The starting design was a nanobody directed at an RNA methyltransferase substrate-binding domain-containing protein from Eubacterium callanderi.

Target: MAQELITSRQNAAVKNVIKLKQKKNRDREKQFVLEGTKLFMEAEAWKVEFTAVFVTPQWIEGAEETVKSAFKRLKDTGIPVFTVDTSVFEAMSALKMPEGVLCTAHKIDASEKFFEKNAKKTGKNV

Starting nanobody: QVQLQESGGGLVQPGGSLRLSCAASGDISNINRMGWYRQAPGHQRELVAVKASNGGTVYTESVKGRFTISRDNARKMVYLQMNSLKPEDTAVYYCNAVRYIVGDDSIKRYAYWGQGTQVTVSS

The two are predicted to dock like this:
């Protein structure tokens, strides 16, 4: 597990999340954003098609063991995982009180059923 | 631009073994993970095993201890050794590969699938 801390908003993966704050970009990229520990656990359990996961060191250190286990399972599937500092995370976050975990996921019909109330519409990018 | 070809399926008695192989060809740079899914009639396709290029390995609970995934990165091959086979393992097994491309301001996910190979476990 070799991860370098991202400290710049100019990082390509960080810029991807920032642009997804706008619906037009979510629709064009066929991706949606999930933020917070509760949604992370639900999405991991439902086998959502993640495109990336972003975390702060504080979230990692403070996570309960069940959350740490889910995070390890996710990392072991080869999905891109990024560690970002707090100031970069705040630029990416849509929440007033960010928890320190945020995921981007590929839109598919099955994943939208579970996350419809706060997630974007359908599509596969093949 | 990526093609996957499975082989090694067949008919076997309960308790038997099979080894599935999957060869990747085409534009295969930066494949992040390869793995196996299976689908039985009337069921959804389910994950069996994943081997990520970073060494991570995940198995579905029902096959832990019986199945082993391995990967030859140089030859772009993934294998599934299936031991102690049970009738409930009967399914079409699909090879899967996933690639992530990090662009200037995007991350794109590409998934590729083989045509499947039948595994049948019956007395």
């Amino acid at each position: 597990m070799a991860q370098e801390l991202i400290t710049s908003r100019q990082n390509a993966a960080v810029k991807n999340v920032i642009k997804l704050k706008q619906k037009k970009n979510r629709d064009r990229e066929k991706q949606f954003v999930l933020e917070g520990t509760k949604l992370f656990m639900e999405a991991e359990a439902w086998k959502v098609e993640f495109t990336a996961v972003f975390v702060t060191p504080q979230w990692i250190e403070g996570a309960e063991e069940t959350v740490k286990s889910a995070f390890k399972r996710l990392k072991d599937t080869g999905i891109p995982v990024f560690t970002v500092d707090t100031s970069v995370f705040e630029a990416m976050s849509a929440l007033k009180m960010p928890e320190g975990v945020l995921c981007t996921a590929h839109k598919i019909d099955a994943s939208e059923k579970f996350f419809e109330k706060n997630a974007k519409k359908t599509g596969k990018n093949v | 631009q990526v093609q996957l070809q499975e082989s090694g399926g067949g008919l076997v008695q309960p308790g038997g073994s099979l080894r599935l192989s999957c060869a990747a060809s085409g534009d295969i740079s930066n494949i992040n993970r390869m793995g196996w899914y299976r689908q039985a009639p009337g069921h959804q396709r389910e994950l069996v095993a994943v081997k990520a290029s970073n060494g991570g390995t995940v198995y579905t609970e029902s096959v832990k201890g019986r199945f082993t995934i391995s990967r030859d990165n140089a030859r772009k091959m993934v294998y599934l050794q299936m031991n102690s086979l049970k009738p409930e393992d009967t399914a079409v097994y699909y090879c899967n590969a996933v690639r992530y491309i990090v662009g200037d301001d995007s991350i794109k996910r590409y998934a590729y699938w083989g045509q499947g190979t039948q595994v049948t476990v019956s007395s």

With each chain numbered sequentially, the binder sat as follows. R33 in CDR1 and V50 and V58 in CDR2 gathered around the target's helical T77. In CDR3, Y100 lay against target T51, I79 and P80, and I107 against A13, T51 and F82. Binder D105 and R109 formed salt bridges with target K19 and E49, respectively. All structures and outcomes here came from computer prediction, not from experiment.

## Variant 1: A52L, G56A, V102I

Together, A52L, G56A and V102I ranked far lower than the start. In CDR2, A52 had grazed target D76, T77 and G78, and G56 had grazed D76; in CDR3, V102 had just reached A12 and A13. The variant could not be placed reliably. All three mutations added bulk, but none could be blamed individually.

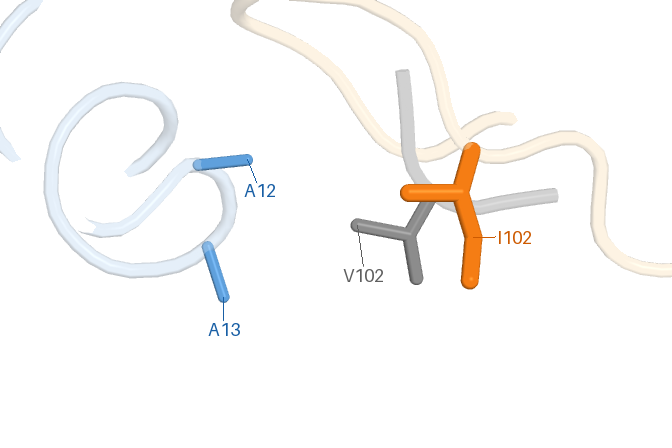
V102I laid onto the earlier pose near target A12 and A13, with the old side chain gray, the new one orange and target residues blue. Throughout, dashed lines are the polar contacts of just the one model drawn; the text goes by what most predictions agree on, which may be fewer bonds.

## Variant 2: T57N

T57N was predicted to diminish binding sharply. This CDR2 threonine had only brushed target D76, yet asparagine left no dependable model of the complex. So faint a contact did not explain the loss; the branched threonine may have helped shape the loop.

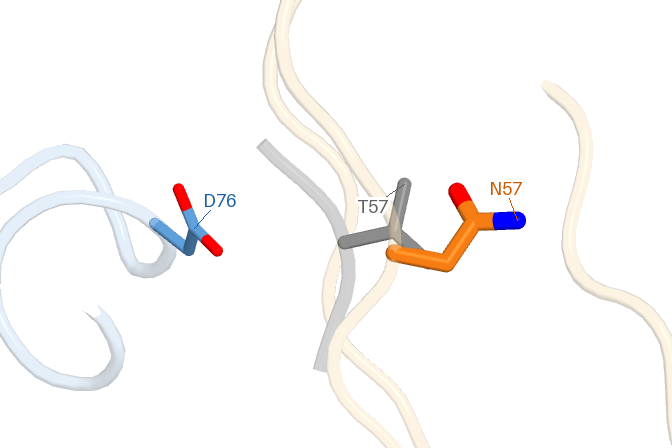
T57N laid onto the earlier pose beside target D76.

## Variant 3: V58F

V58F ranked higher and became the working design. In CDR2, valine had rested against target D76 and T77, while phenylalanine kept only T77. CDR3 contacts shifted too: binder V102 settled against A12, and G103 and D104 gained backbone hydrogen bonds to N16 and K19. Binder Y100 lost its hydrogen bond to the F50 backbone, and D105 lost its K15 contact and backbone bond to K19. The larger ring may have reseated the nanobody more favorably.

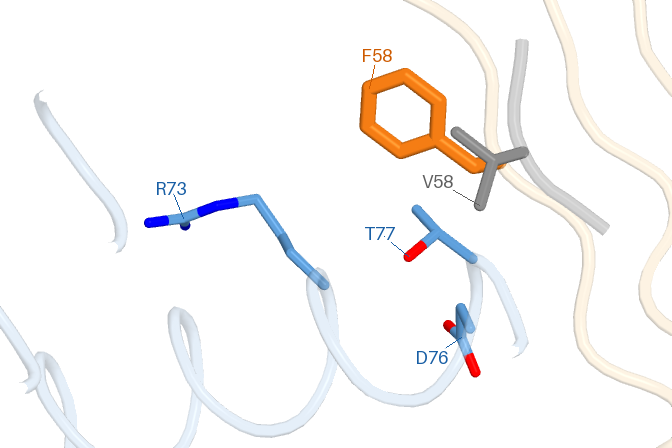
V58F with target R73, D76 and T77.

## Variant 4: D105N

With D105N, the design ranked far below the working design. This CDR3 aspartate had formed salt bridges with target K19 and R28, while lying against the like-charged E29. Neutral asparagine could not make salt bridges, but with no trustworthy pose to inspect, the cause of the drop remained uncertain.

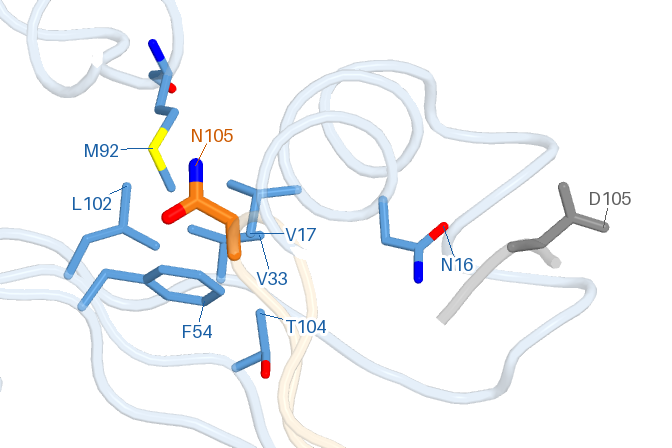
D105N laid onto the earlier pose, with target residues including N16, V17 and V33.

## Variant 5: N54P, D105L, I107L

The combination of N54P, D105L and I107L was predicted to diminish binding greatly. N54 in CDR2 had hydrogen-bonded to the backbone of target K75, which proline's side chain cannot do. Leucine removed the charge at 105 and changed the branching at 107, where isoleucine had fitted against target T51 and F82 and made a backbone hydrogen bond to Q31. No clear pose emerged to separate these effects.

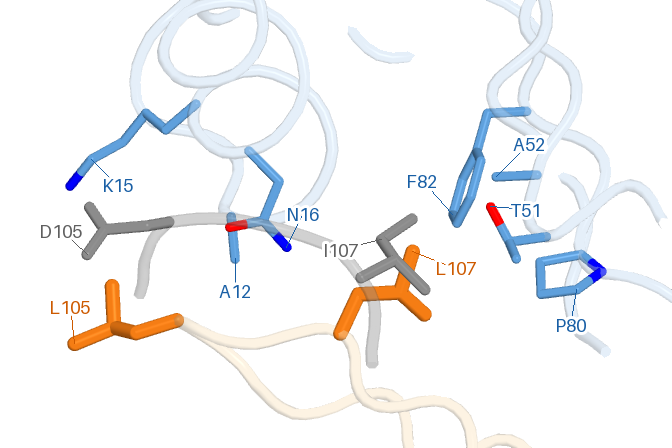
I107L and D105L with target residues including N16, T51 and F82.

## Variant 6: D105F

D105F left predicted binding essentially unchanged and was not carried forward. Phenylalanine gave up the salt bridges, but lay against target K19, R28 and E29 and made a backbone hydrogen bond to N16. Binder R33 lost its packing against T77. Contact with those long side chains, plus relief from repulsion by E29, may have offset the losses. A negative charge at 105 was evidently dispensable.

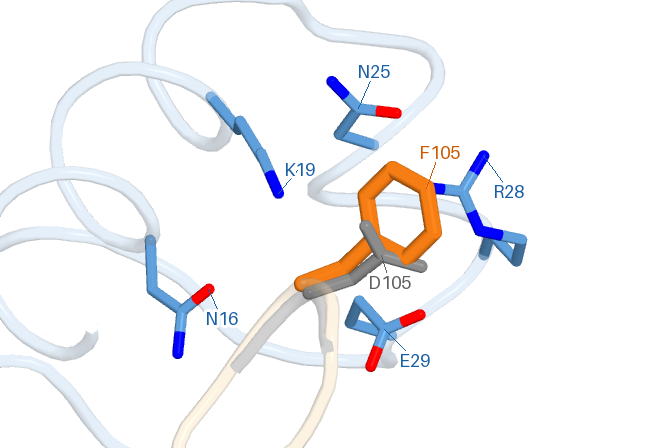
D105F among target N16, K19, N25, R28 and E29.

## Variant 7: N54Y, D104S, D105N

A variant carrying N54Y, D104S and D105N ranked much lower and had no reliable placement. Tyrosine replaced the small amide that had bonded to the target's K75 backbone. The two CDR3 mutations removed neighboring negative charges near target K19, although D104 had bonded to it through the backbone, which serine retains. Their individual contributions were unresolved.

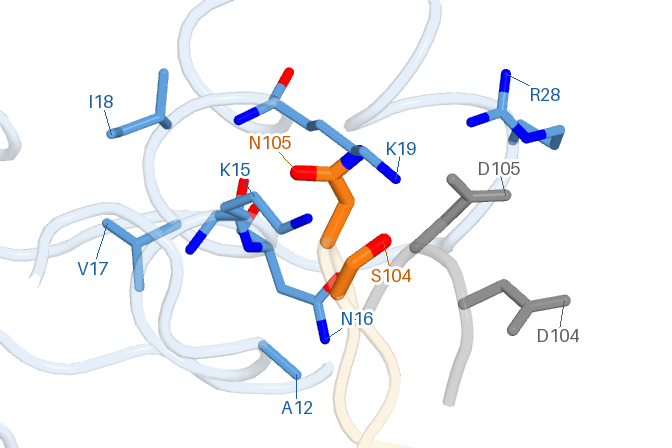
D105N and D104S laid onto the earlier pose near target N16, K19 and R28.

## Variant 8: G56F

Predicted binding was greatly diminished by G56F. The CDR2 glycine had made only glancing contact with target D76, and phenylalanine gave no convincing complex. There may have been no room for a side chain, or the loop may have needed glycine's backbone freedom.

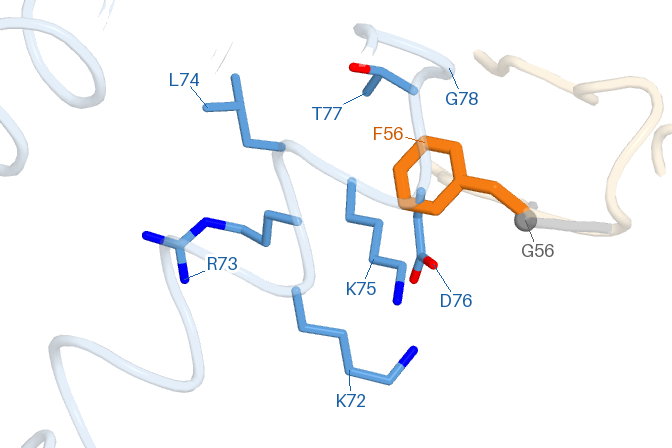
G56F laid onto the earlier pose beside target residues K72 to G78.

## Variant 9: T57N, F58N, S106H

T57N, F58N and S106H together ranked far lower. Binder T57 had skimmed target D76, F58 had covered T77, and S106 in CDR3 had touched and hydrogen-bonded to E29. The new arrangement was too uncertain to interpret. Since T57N had already caused a large drop in the starting design, this result said little about histidine at 106.

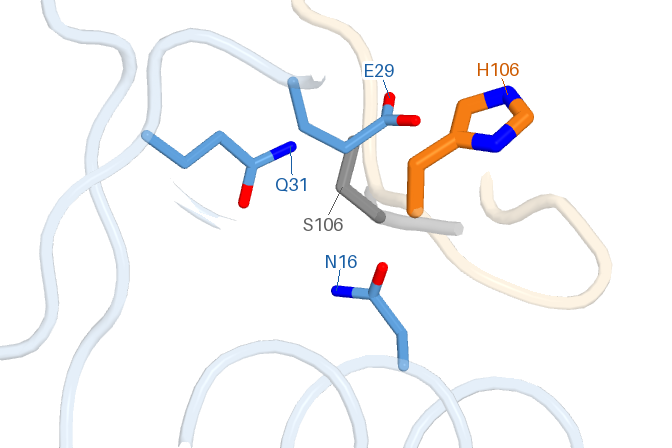
S106H with target N16, E29 and Q31.

## Variant 10: T57E, F58L, G103T

A steep fall in predicted binding followed T57E, F58L and G103T, leaving no credible pose. Glutamate brought a negative charge near target D76, and leucine replaced the ring on T77. Threonine added a branched side chain where the CDR3 glycine's backbone had bonded to N16. Repulsion, poorer packing or loop strain could each have contributed.

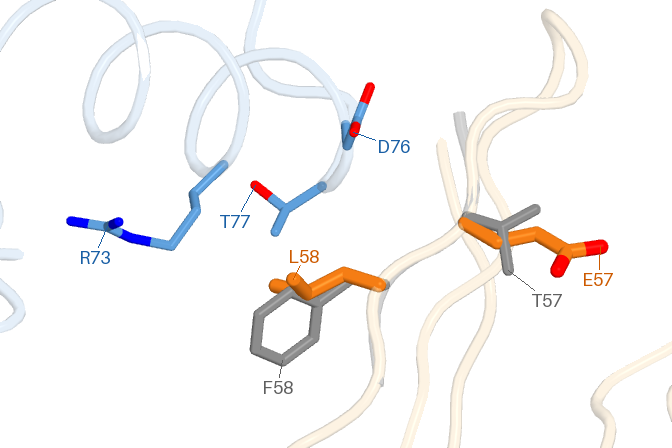
F58L and T57E laid onto the earlier pose near target R73, D76 and T77.

## Variant 11: F58N

On its own, F58N ranked far lower. Phenylalanine had rested on target T77, whereas with asparagine the binder's position became uncertain. Since valine had also supported a defined interface, this site appeared to prefer a nonpolar side chain to a small polar one.

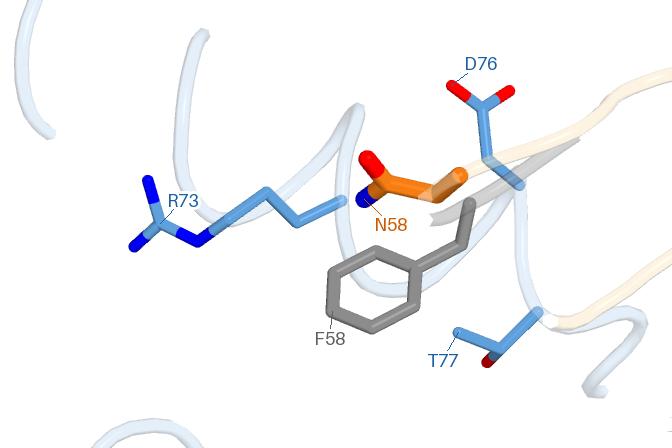
F58N laid onto the earlier pose near target R73, D76 and T77.

## Variant 12: N32G, R33F, Y100L

N32G, R33F and Y100L were jointly predicted to diminish binding severely. In CDR1, N32 had lightly touched target G78, and R33 had lain against T77 and hydrogen-bonded to its backbone. Y100 had covered T51, I79 and P80. The variant, which had no dependable pose, lacked both arginine's hydrogen-bond donors and tyrosine's ring, so the cause could not be narrowed down.

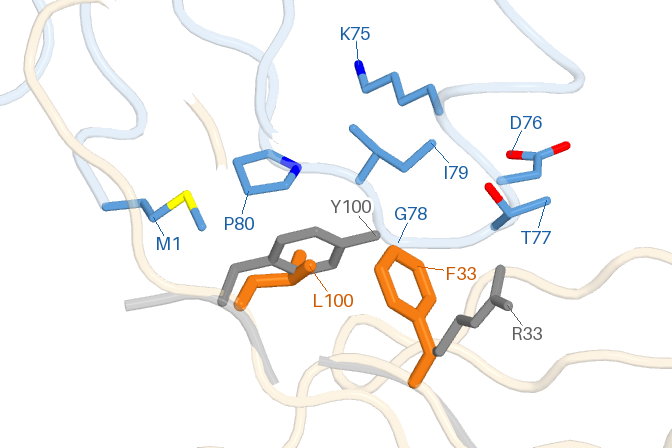
Y100L and R33F laid onto the earlier pose near target T77, G78, I79 and P80.

## Variant 13: V102L, D104S, D105N

V102L, D104S and D105N were predicted to boost binding, and all three entered the working design. Leucine reached target A13 as well as A12, a small nonpolar patch suited to its longer side chain. Serine kept the backbone hydrogen bond to K19. Asparagine exchanged the salt bridges for a hydrogen bond to K19 and lay against E29 without repulsion. Binder R109 also gained a backbone hydrogen bond to target H106.

Context mattered: D105N had ranked far lower alone, as had D104S and D105N alongside N54Y. This made V102L a plausible contributor, but it was never tested singly, so the credit belonged to the set.

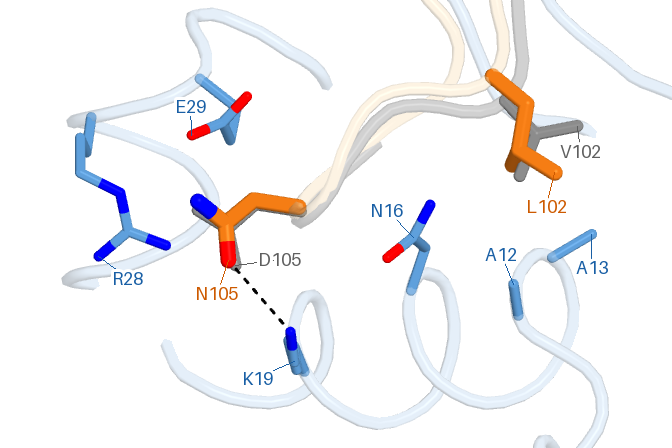
D105N and V102L with target A12, A13, N16, K19, R28 and E29.

## Variant 14: T57R, G103V, S104E

Against the new working design, T57R, G103V and S104E ranked far lower. Binder T57 had been at the edge of target D76, while G103 and S104 had made backbone hydrogen bonds to N16 and K19. Arginine and glutamate offered charges complementary to D76 and K19, yet no reliable complex resulted. Valine may have crowded the helix at N16, though this was not isolated.

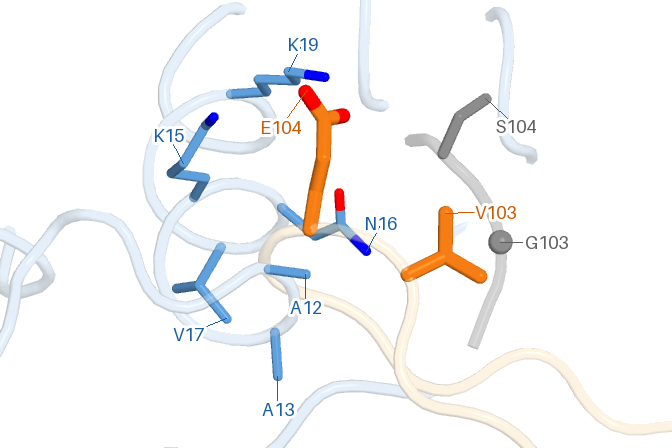
G103V and S104E laid onto the earlier pose near target A12, N16 and K19.

## Variant 15: Y100G

Y100G was predicted to diminish binding drastically. Tyrosine had spanned target T51, I79 and P80, and glycine left the pose undetermined. Removing the ring probably uncovered this largely nonpolar patch and may also have loosened CDR3.

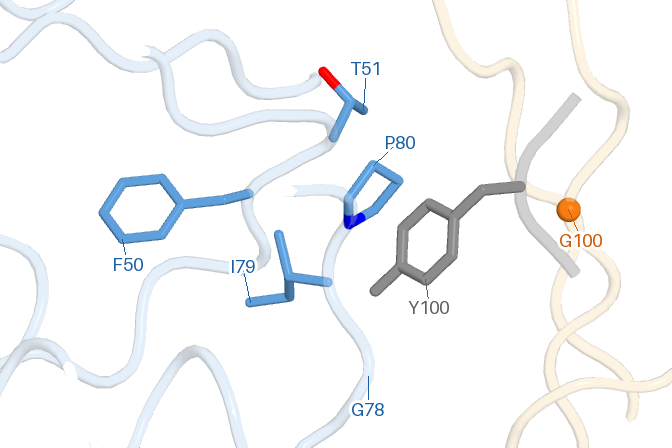
Y100G laid onto the earlier pose near target T51, I79 and P80.

## The resulting design

The best design was variant 13, carrying V58F, V102L, D104S and D105N. It ranked far higher than the start and had a confidently predicted interface.

Final nanobody: QVQLQESGGGLVQPGGSLRLSCAASGDISNINRMGWYRQAPGHQRELVAVKASNGGTFYTESVKGRFTISRDNARKMVYLQMNSLKPEDTAVYYCNAVRYILGSNSIKRYAYWGQGTQVTVSS

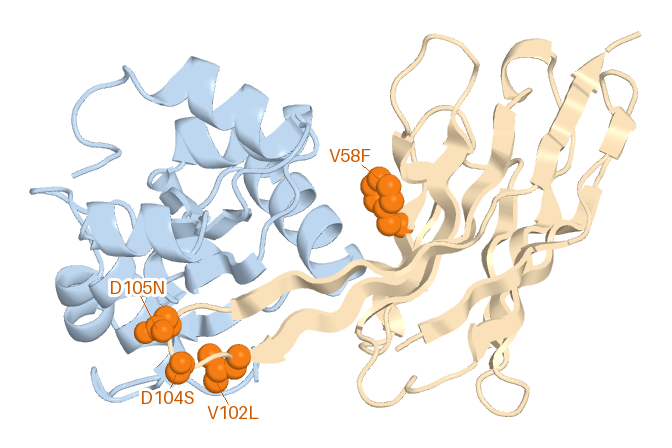
The whole final complex, with the target pale blue, the binder pale orange and side chains that differ from the start as orange spheres.

The predictions favored two aromatic anchors on the binder: F58 against target R73 and T77, and Y100 across T51, I79 and P80. Nonpolar side chains filled out the interface, with binder V50 on T77, L102 on A12 and A13, and I107 on T51 and F82.

The favored polar contacts included backbone hydrogen bonds from binder G103, S104 and I107 to target N16, K19 and Q31, and a bond from N54 to the K75 backbone. Binder N105 bonded to K19 and S106 to E29, while the positive K108 and R109 paired with the acidic E29 and E49. Position 105 did not require a charge, but asparagine was favored there only together with L102 and S104.

The predictions argued against a small polar residue at 58, stripping the side chain from 100, bulk at 56 and asparagine at 57. Every variant that altered binder N54, G56, T57 or G103 ranked far lower, so keeping them was the safer choice, although N54 and G103 were changed only in combinations.